User: What is the target?

Expert: It is a DUF3039 domain-containing protein from Saccharopolyspora. The site is largely loops, with neighbouring strand and helix residues.

User: The target sequence is: MDIDVVDGERQDVFWIVGMGLTQRHATTMRPGAVYAGQVVPALCGAQLKVPQPTPIGRDPRSKSITERCPDCAARIAEADYAETTWDF
The starting antibody Fv is: VH: QVQLVQSGAEVKKPGASVKVSCKASGYTFTDYYIHWVRQAPGQGLEWVGWIDPEDGVTFYAQKFRGRVTMTRDTSISTAYMELSRLRSDDTAVYYCARDLFQDVIDNSAFDPWGRGTLVTVSS VL: QAVLTQPPSVSGAPGQRVTISCTGSSSNINDDNYVHWYQQLPGTAPKLLIYEDNKRPSGVPDRFSGSKSGTSASLAITGLQAEDEADYYCQSPDPSLDGYVFGGGTQLTVL

Predicted starting complex, target first:
Amino acid sequence: MDIDVVDGERQDVFWIVGMGLTQRHATTMRPGAVYAGQVVPALCGAQLKVPQPTPIGRDPRSKSITERCPDCAARIAEADYAETTWDF
Amino acid sequence: QVQLVQSGAEVKKPGASVKVSCKASGYTFTDYYIHWVRQAPGQGLEWVGWIDPEDGVTFYAQKFRGRVTMTRDTSISTAYMELSRLRSDDTAVYYCARDLFQDVIDNSAFDPWGRGTLVTVSS
Amino acid sequence: QAVLTQPPSVSGAPGQRVTISCTGSSSNINDDNYVHWYQQLPGTAPKLLIYEDNKRPSGVPDRFSGSKSGTSASLAITGLQAEDEADYYCQSPDPSLDGYVFGGGTQLTVL
Repeated sequence: MDIDVVDGERQDVFWIVGMGLTQRHATTMRPGAVYAGQVVPALCGAQLKVPQPTPIGRDPRSKSITERCPDCAARIAEADYAETTWDF
Repeated sequence: QVQLVQSGAEVKKPGASVKVSCKASGYTFTDYYIHWVRQAPGQGLEWVGWIDPEDGVTFYAQKFRGRVTMTRDTSISTAYMELSRLRSDDTAVYYCARDLFQDVIDNSAFDPWGRGTLVTVSS
Repeated sequence: QAVLTQPPSVSGAPGQRVTISCTGSSSNINDDNYVHWYQQLPGTAPKLLIYEDNKRPSGVPDRFSGSKSGTSASLAITGLQAEDEADYYCQSPDPSLDGYVFGGGTQLTVL
């Protein structure tokens, strides 16, 4: 499929880097609907602390953090998620 | 003066648990993560995990998950690390160390360090 | 267990320059990651010596310097003194652990 036309049937998941972590973890909590410092659950069960947003004009530190938590990836593989990479 | 004061040495048998304390002074305890690092006799440094004293959120290296619990008591500016089901290869000096940074993401450095707590596990 | 590889030992005479290398994979040491260095005097806790590749904390003499290129970092000590005799560790993020890793350590002997 060149495009995903199955709108609204797939749950969104967001790959983020929580504070103090060096991998991305997947959460179903939409980053735009959470606050900096809020703790959200990853699919693997880790608690992710949402980072402060990067000031305008700078690249987010998380952009260069590409390693993904294998447990989160395994949970995603068990279901049909719409995956997004989110940088703060 | 920023300082981390750790509890004294412990001798334990295999299968027991140990709880090490780390009392912070000279800074706002809840502003910086506390990391735990261990060093087996004659060996290098091994990172165990961290706790955010502000809210108690923790993260542990995979090797220690299921056996380590990190907690804190903000009323006395003290962090704790408990390691259960001890075995002889857990014999090490256990350090607490403050994250140098309040930064949001990775690249933590550690400053200052406690003096260490020797935990000896022997039958 | 040393994801970051350091020489086990180096030596130098007083007044000389020594370097200590720290080599890792591109996921541990790269342009976007920082390497930090610690000095551990015999019988003591580690002390932060160099942070963010090349910065010195207050109280660390300028004869200690750090650099990073590619997948390697280097600690340089000039004007070597007897009190520099210690173990030295590099440290970086380790994405495979979702945490941090130290080098195997380098024992510096001052002759």
Where do they meet?

Expert: The heavy chain (HC) and light chain (LC) converge on the target's Val17 to Gln23 loop, also reaching Lys49 and residues from Arg61 to Glu67. Numbering is sequential along each chain, with no antibody scheme. All structures and binding outcomes here are computed, and none is measured.

User: Should I expect LC P95R to leave binding intact, or change it?

Expert: Change it, much for the worse, in the prediction. LC Pro95 rests against target Glu67 and hydrogen-bonds through its backbone to Gln23. The arginine variant has no reliable pose, so contacts cannot explain the drop. The start remains the running best.

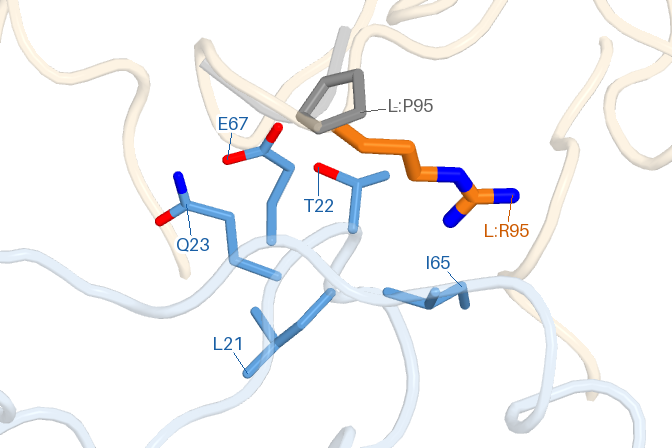
LC P95R near target Gln23 and Glu67, with the old side chain gray, the new one orange and target residues blue. Only one of the repeated predictions is pictured each time, with dashes for its possible hydrogen bonds; the text goes by what most predictions agree on, which may be fewer bonds.

User: Do HC W50L, HC F59L and LC Y100D together weaken or strengthen the grip?

Expert: They greatly weaken the predicted grip and are dropped. HC Trp50 covers target Gly20 and Leu21, bonding to the Gly20 backbone; HC Phe59 touches Leu21, and LC Tyr100 touches Thr22. The variant cannot be placed confidently. Lost aromatic cover is a plausible cause, but no single swap can be blamed.

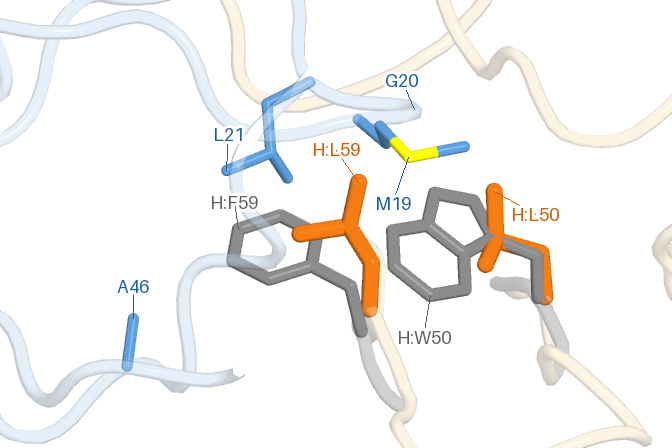
HC W50L and F59L, overlaid on the earlier pose, near target Gly20 and Leu21.

User: Evaluate the effect of HC V57E on affinity.

Expert: Predicted affinity falls sharply, so valine stays. It sits against target Val39, a nonpolar contact that may suit a carboxylate poorly, though the variant's pose is uncertain.

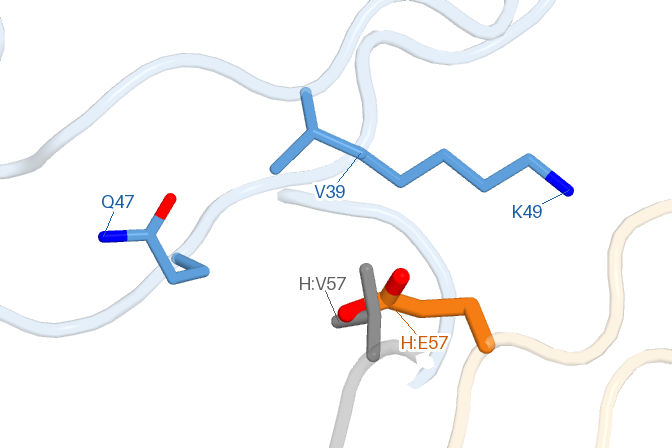
HC V57E near target Val39, Gln47 and Lys49.

User: Should HC Q102E, V104P and S108H together leave binding intact?

Expert: They change predicted binding for the worse and are discarded. HC Gln102 and Ser108 have no lasting target contact, while Val104 grazes target Met19 and Gly20. Proline might distort the binder's loop, but this step neither isolates it nor yields a trustworthy pose.

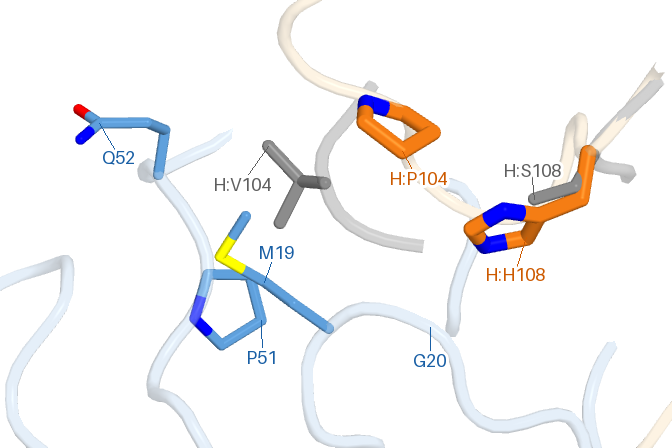
HC V104P and S108H, overlaid on the earlier pose, near target Met19, Gly20 and Pro51.

User: Does LC Y100W weaken or strengthen the grip?

Expert: It greatly strengthens the predicted grip, giving a new running best. Both rings lie against target Thr22. HC Asp106 trades its Thr22 contact for a backbone hydrogen bond with target Leu21, while HC Asp103 reaches target Met19 and HC Ile105 reaches target Ser62. The larger ring may help seat the neighbouring HC loop.

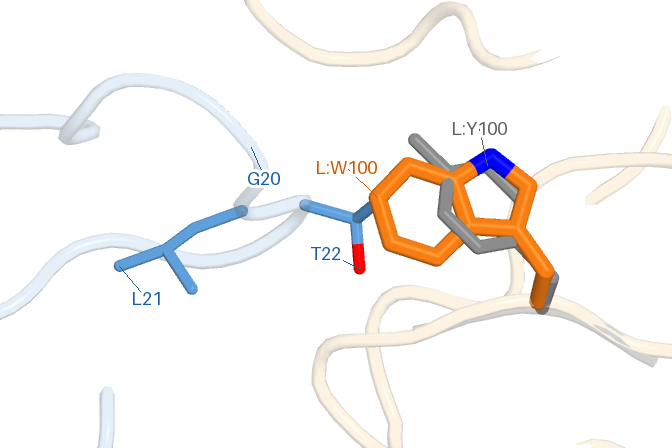
LC Y100W near target Gly20, Leu21 and Thr22.

User: Should I expect HC W50N to change binding?

Expert: Yes, predicted binding is far worse, so tryptophan stays. It lies over target Gly20 and hydrogen-bonds to its backbone. Asparagine can donate such a bond but is probably too short; no dependable pose emerges.

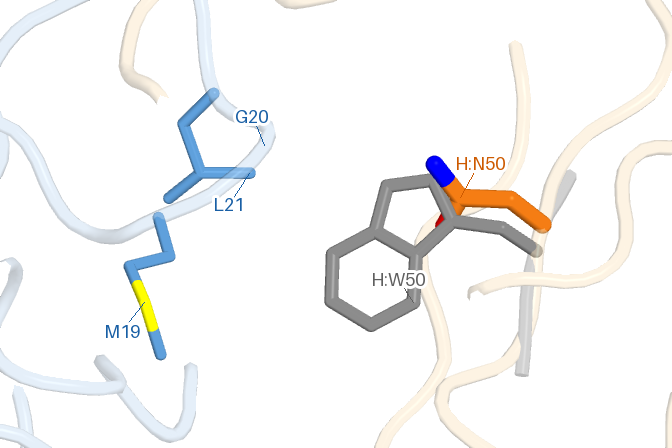
HC W50N near target Met19, Gly20 and Leu21.

User: Does HC W50T loosen or tighten the grip?

Expert: It loosens the predicted grip severely and is dropped. The pose is again unresolved. Threonine presumably cannot replace tryptophan's combination of broad surface and hydrogen bond at target Gly20.

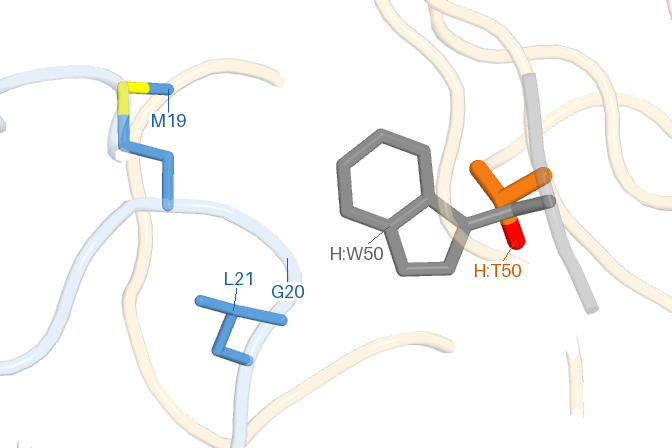
HC W50T near target Met19, Gly20 and Leu21.

User: Evaluate the effect of HC V104Q.

Expert: There is no discernible effect on predicted affinity, and valine stays. Its backbone bond to target Gly20 disappears, as does the contact between HC Asp103 and target Met19. Glutamine finds no steady partner, so the contacts don't explain the tie.

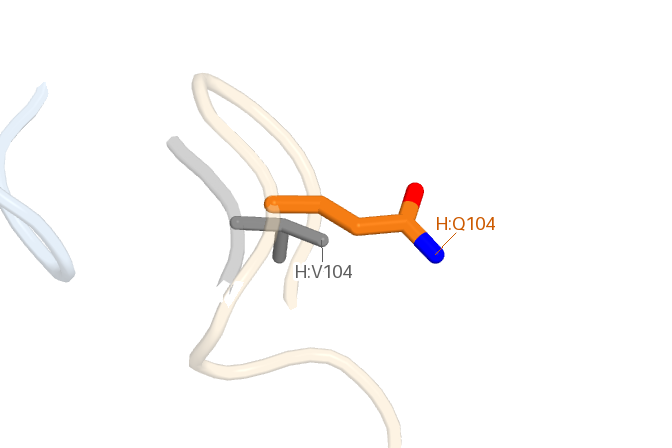
HC V104Q, with no target residue close enough to draw.

User: Would LC P93L leave binding intact?

Expert: No, modelled binding becomes much worse, so proline stays. Leucine still touches target Thr22, but HC Val104 and Asp106 lose their backbone bonds to target Gly20 and Leu21. Compact proline may leave room for the HC loop to settle.

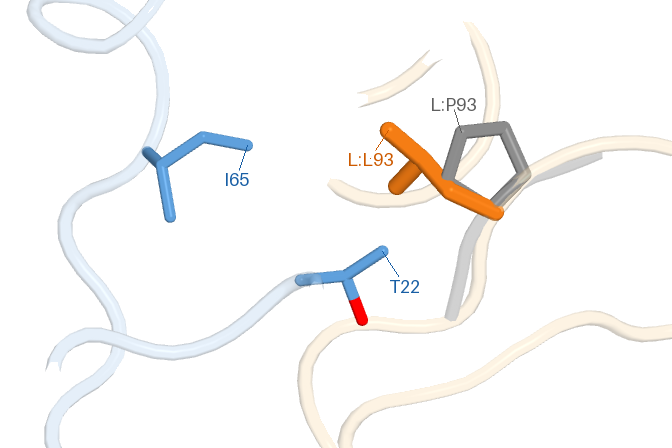
LC P93L near target Thr22 and Ile65.

User: Does LC D98T weaken or strengthen the grip?

Expert: It greatly weakens the predicted grip and is discarded. LC Asp98 lies against target Leu21 and Gln23, hydrogen-bonding to His25 and the backbones of Thr22 and Gln23. A single hydroxyl probably cannot sustain that network, though threonine's placement is uncertain.

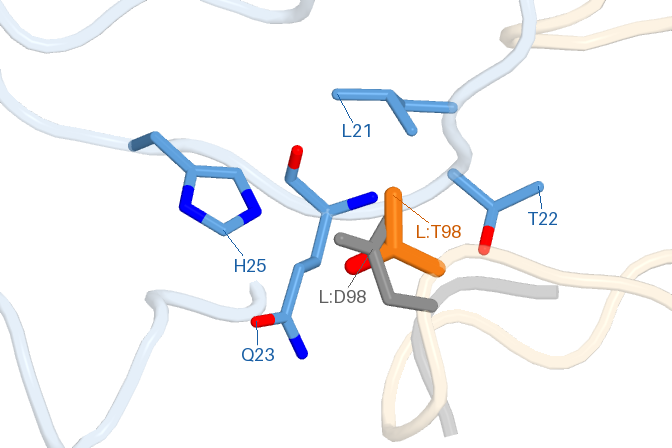
LC D98T, overlaid on the earlier pose, near target Thr22, Gln23 and His25.

User: How does HC I105V affect affinity?

Expert: Predicted affinity decreases, so isoleucine stays. Valine retains contact with target Val17, Pro51, Arg61 and Ser62, adding a backbone bond to Arg61, but HC Val104 loses its bond to target Gly20. The smaller side chain may fill this patch less well.

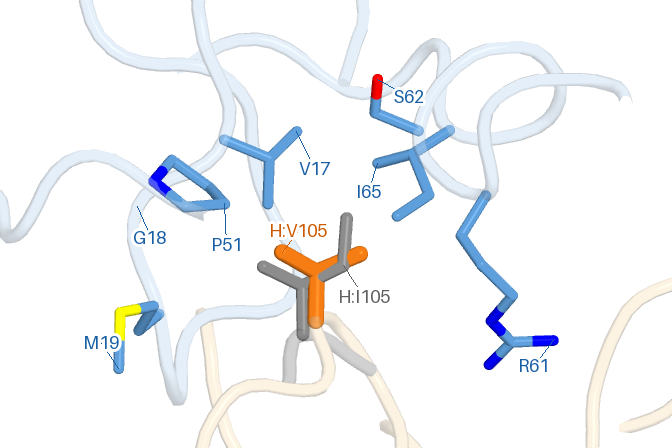
HC I105V among target Val17, Pro51, Arg61 and Ser62.

User: Should I expect HC V57F to change binding?

Expert: Expect a change for the worse, so valine stays. In the running best it touches target Val39 and Gln47. Phenylalanine keeps both and adds Lys49, while HC Asp106 gains a backbone bond to target Arg61. These gains don't explain the decline; the ring may be too bulky.

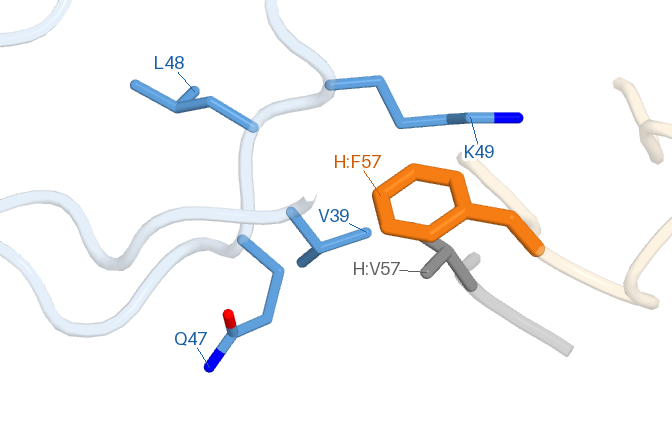
HC V57F near target Val39, Gln47 and Lys49.

User: Does LC W100S weaken or strengthen the grip?

Expert: It weakens the predicted grip sharply, so tryptophan stays. Serine loses steady contact with target Thr22, which HC Asp106 touches again. This suggests that a large ring is needed to fill the space.

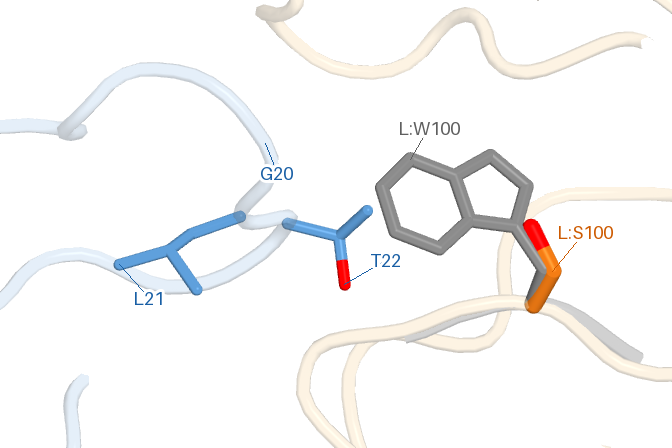
LC W100S near target Gly20, Leu21 and Thr22.

User: Evaluate LC P95R on the current running best.

Expert: Predicted affinity increases, and the swap is kept. Arginine preserves proline's contacts with target Gln23 and Glu67, touches Ile65, and hydrogen-bonds to Ser64's side chain and backbone. LC Ser96 gains a backbone bond to target Gln23, while HC Ile105 loses target Pro51 and LC Asp98 loses target Leu21.

The same swap fares far worse on the starting design, which differs only at LC position 100. Tryptophan there may steady the interface enough for arginine to help.

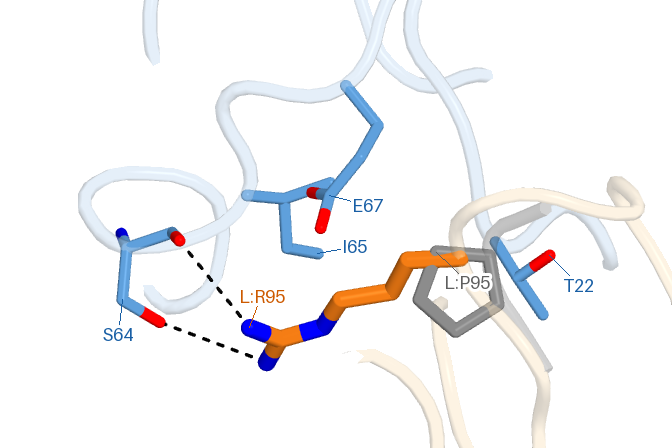
LC P95R near target Ser64, Ile65 and Glu67.

User: Should LC S27H, D32T and R95N together leave binding intact?

Expert: They change predicted binding for the better, and all join the running best. LC His27 presses against and hydrogen-bonds to target Glu67, which serine only brushes. LC Thr32 keeps aspartate's contacts with target Ser64 but loses the backbone bond to Arg61. LC Asn95 exchanges the Ser64 bonds for one to the target's Thr22 backbone, retaining Gln23, Ile65 and Glu67. This step cannot credit any swap alone.

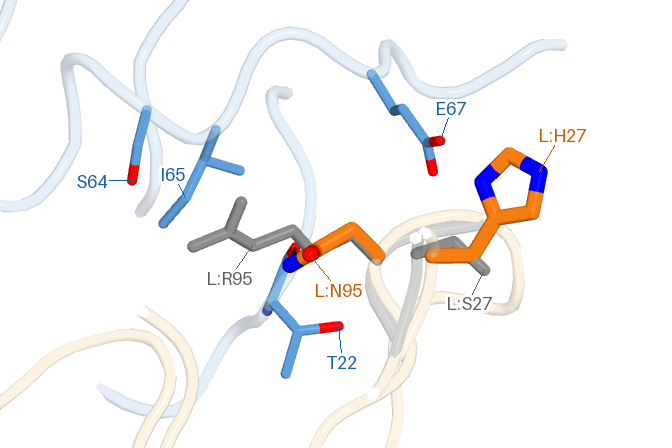
LC R95N and S27H near target Thr22, Ser64 and Glu67.

User: Does HC V57Q loosen or tighten the grip?

Expert: It loosens the predicted grip and is dropped. Valine now touches target Val39, Gln47 and Lys49. Glutamine hydrogen-bonds to Lys49 and the Gln47 backbone but leaves Val39, apparently a poor trade for a snug nonpolar fit.

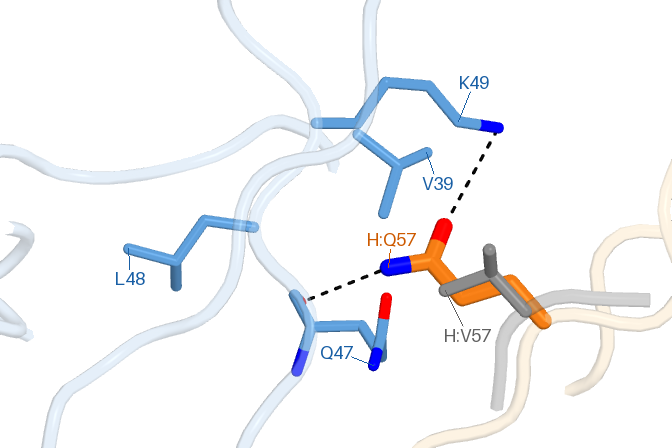
HC V57Q near target Val39, Gln47 and Lys49.

User: Which design is best overall?

Expert: The one with LC S27H, D32T, P95N and Y100W and an unchanged HC. It has a confidently modelled interface and is predicted to bind far better than the start.

Its sequence is: VH: QVQLVQSGAEVKKPGASVKVSCKASGYTFTDYYIHWVRQAPGQGLEWVGWIDPEDGVTFYAQKFRGRVTMTRDTSISTAYMELSRLRSDDTAVYYCARDLFQDVIDNSAFDPWGRGTLVTVSS VL: QAVLTQPPSVSGAPGQRVTISCTGSSHNINDTNYVHWYQQLPGTAPKLLIYEDNKRPSGVPDRFSGSKSGTSASLAITGLQAEDEADYYCQSPDNSLDGWVFGGGTQLTVL

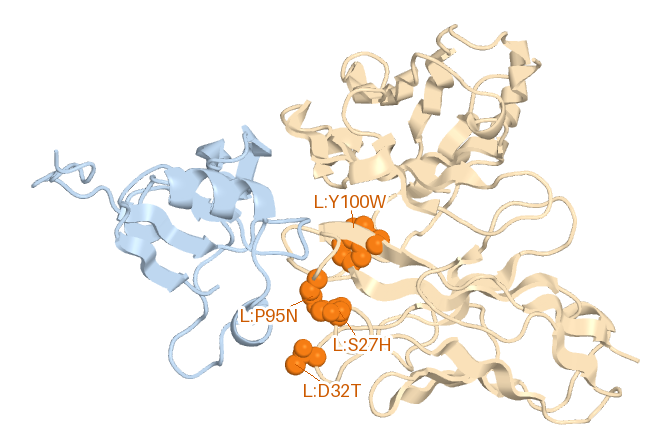
The final complex, target pale blue and binder pale orange, with side chains that differ from the start as orange spheres.

User: What does this target want from a binder?

Expert: The predictions favor large rings and hydrogen bonds around the target's Gly20 to Gln23 stretch: HC Trp50 over Gly20, LC Trp100 and compact LC Pro93 against Thr22, and LC Asp98 bonding to the loop's backbone and His25.

Nearby, they favor small, nonpolar HC Val57 by target Val39 and the fuller HC Ile105 by target Val17. HC Asp52 and Asp55 retain salt bridges to target Lys49, though no swap tests them. Polar LC His27, Thr32 and Asn95 are favored as a set along target Ser64 to Glu67.

They argue against shrinking HC 50, HC 105 or LC 100, removing the carboxylate at LC 98, enlarging LC 93, or making HC 57 bulky or polar. Extra contacts alone do not ensure better predicted binding, and the choice at LC 95 depends on its neighbours.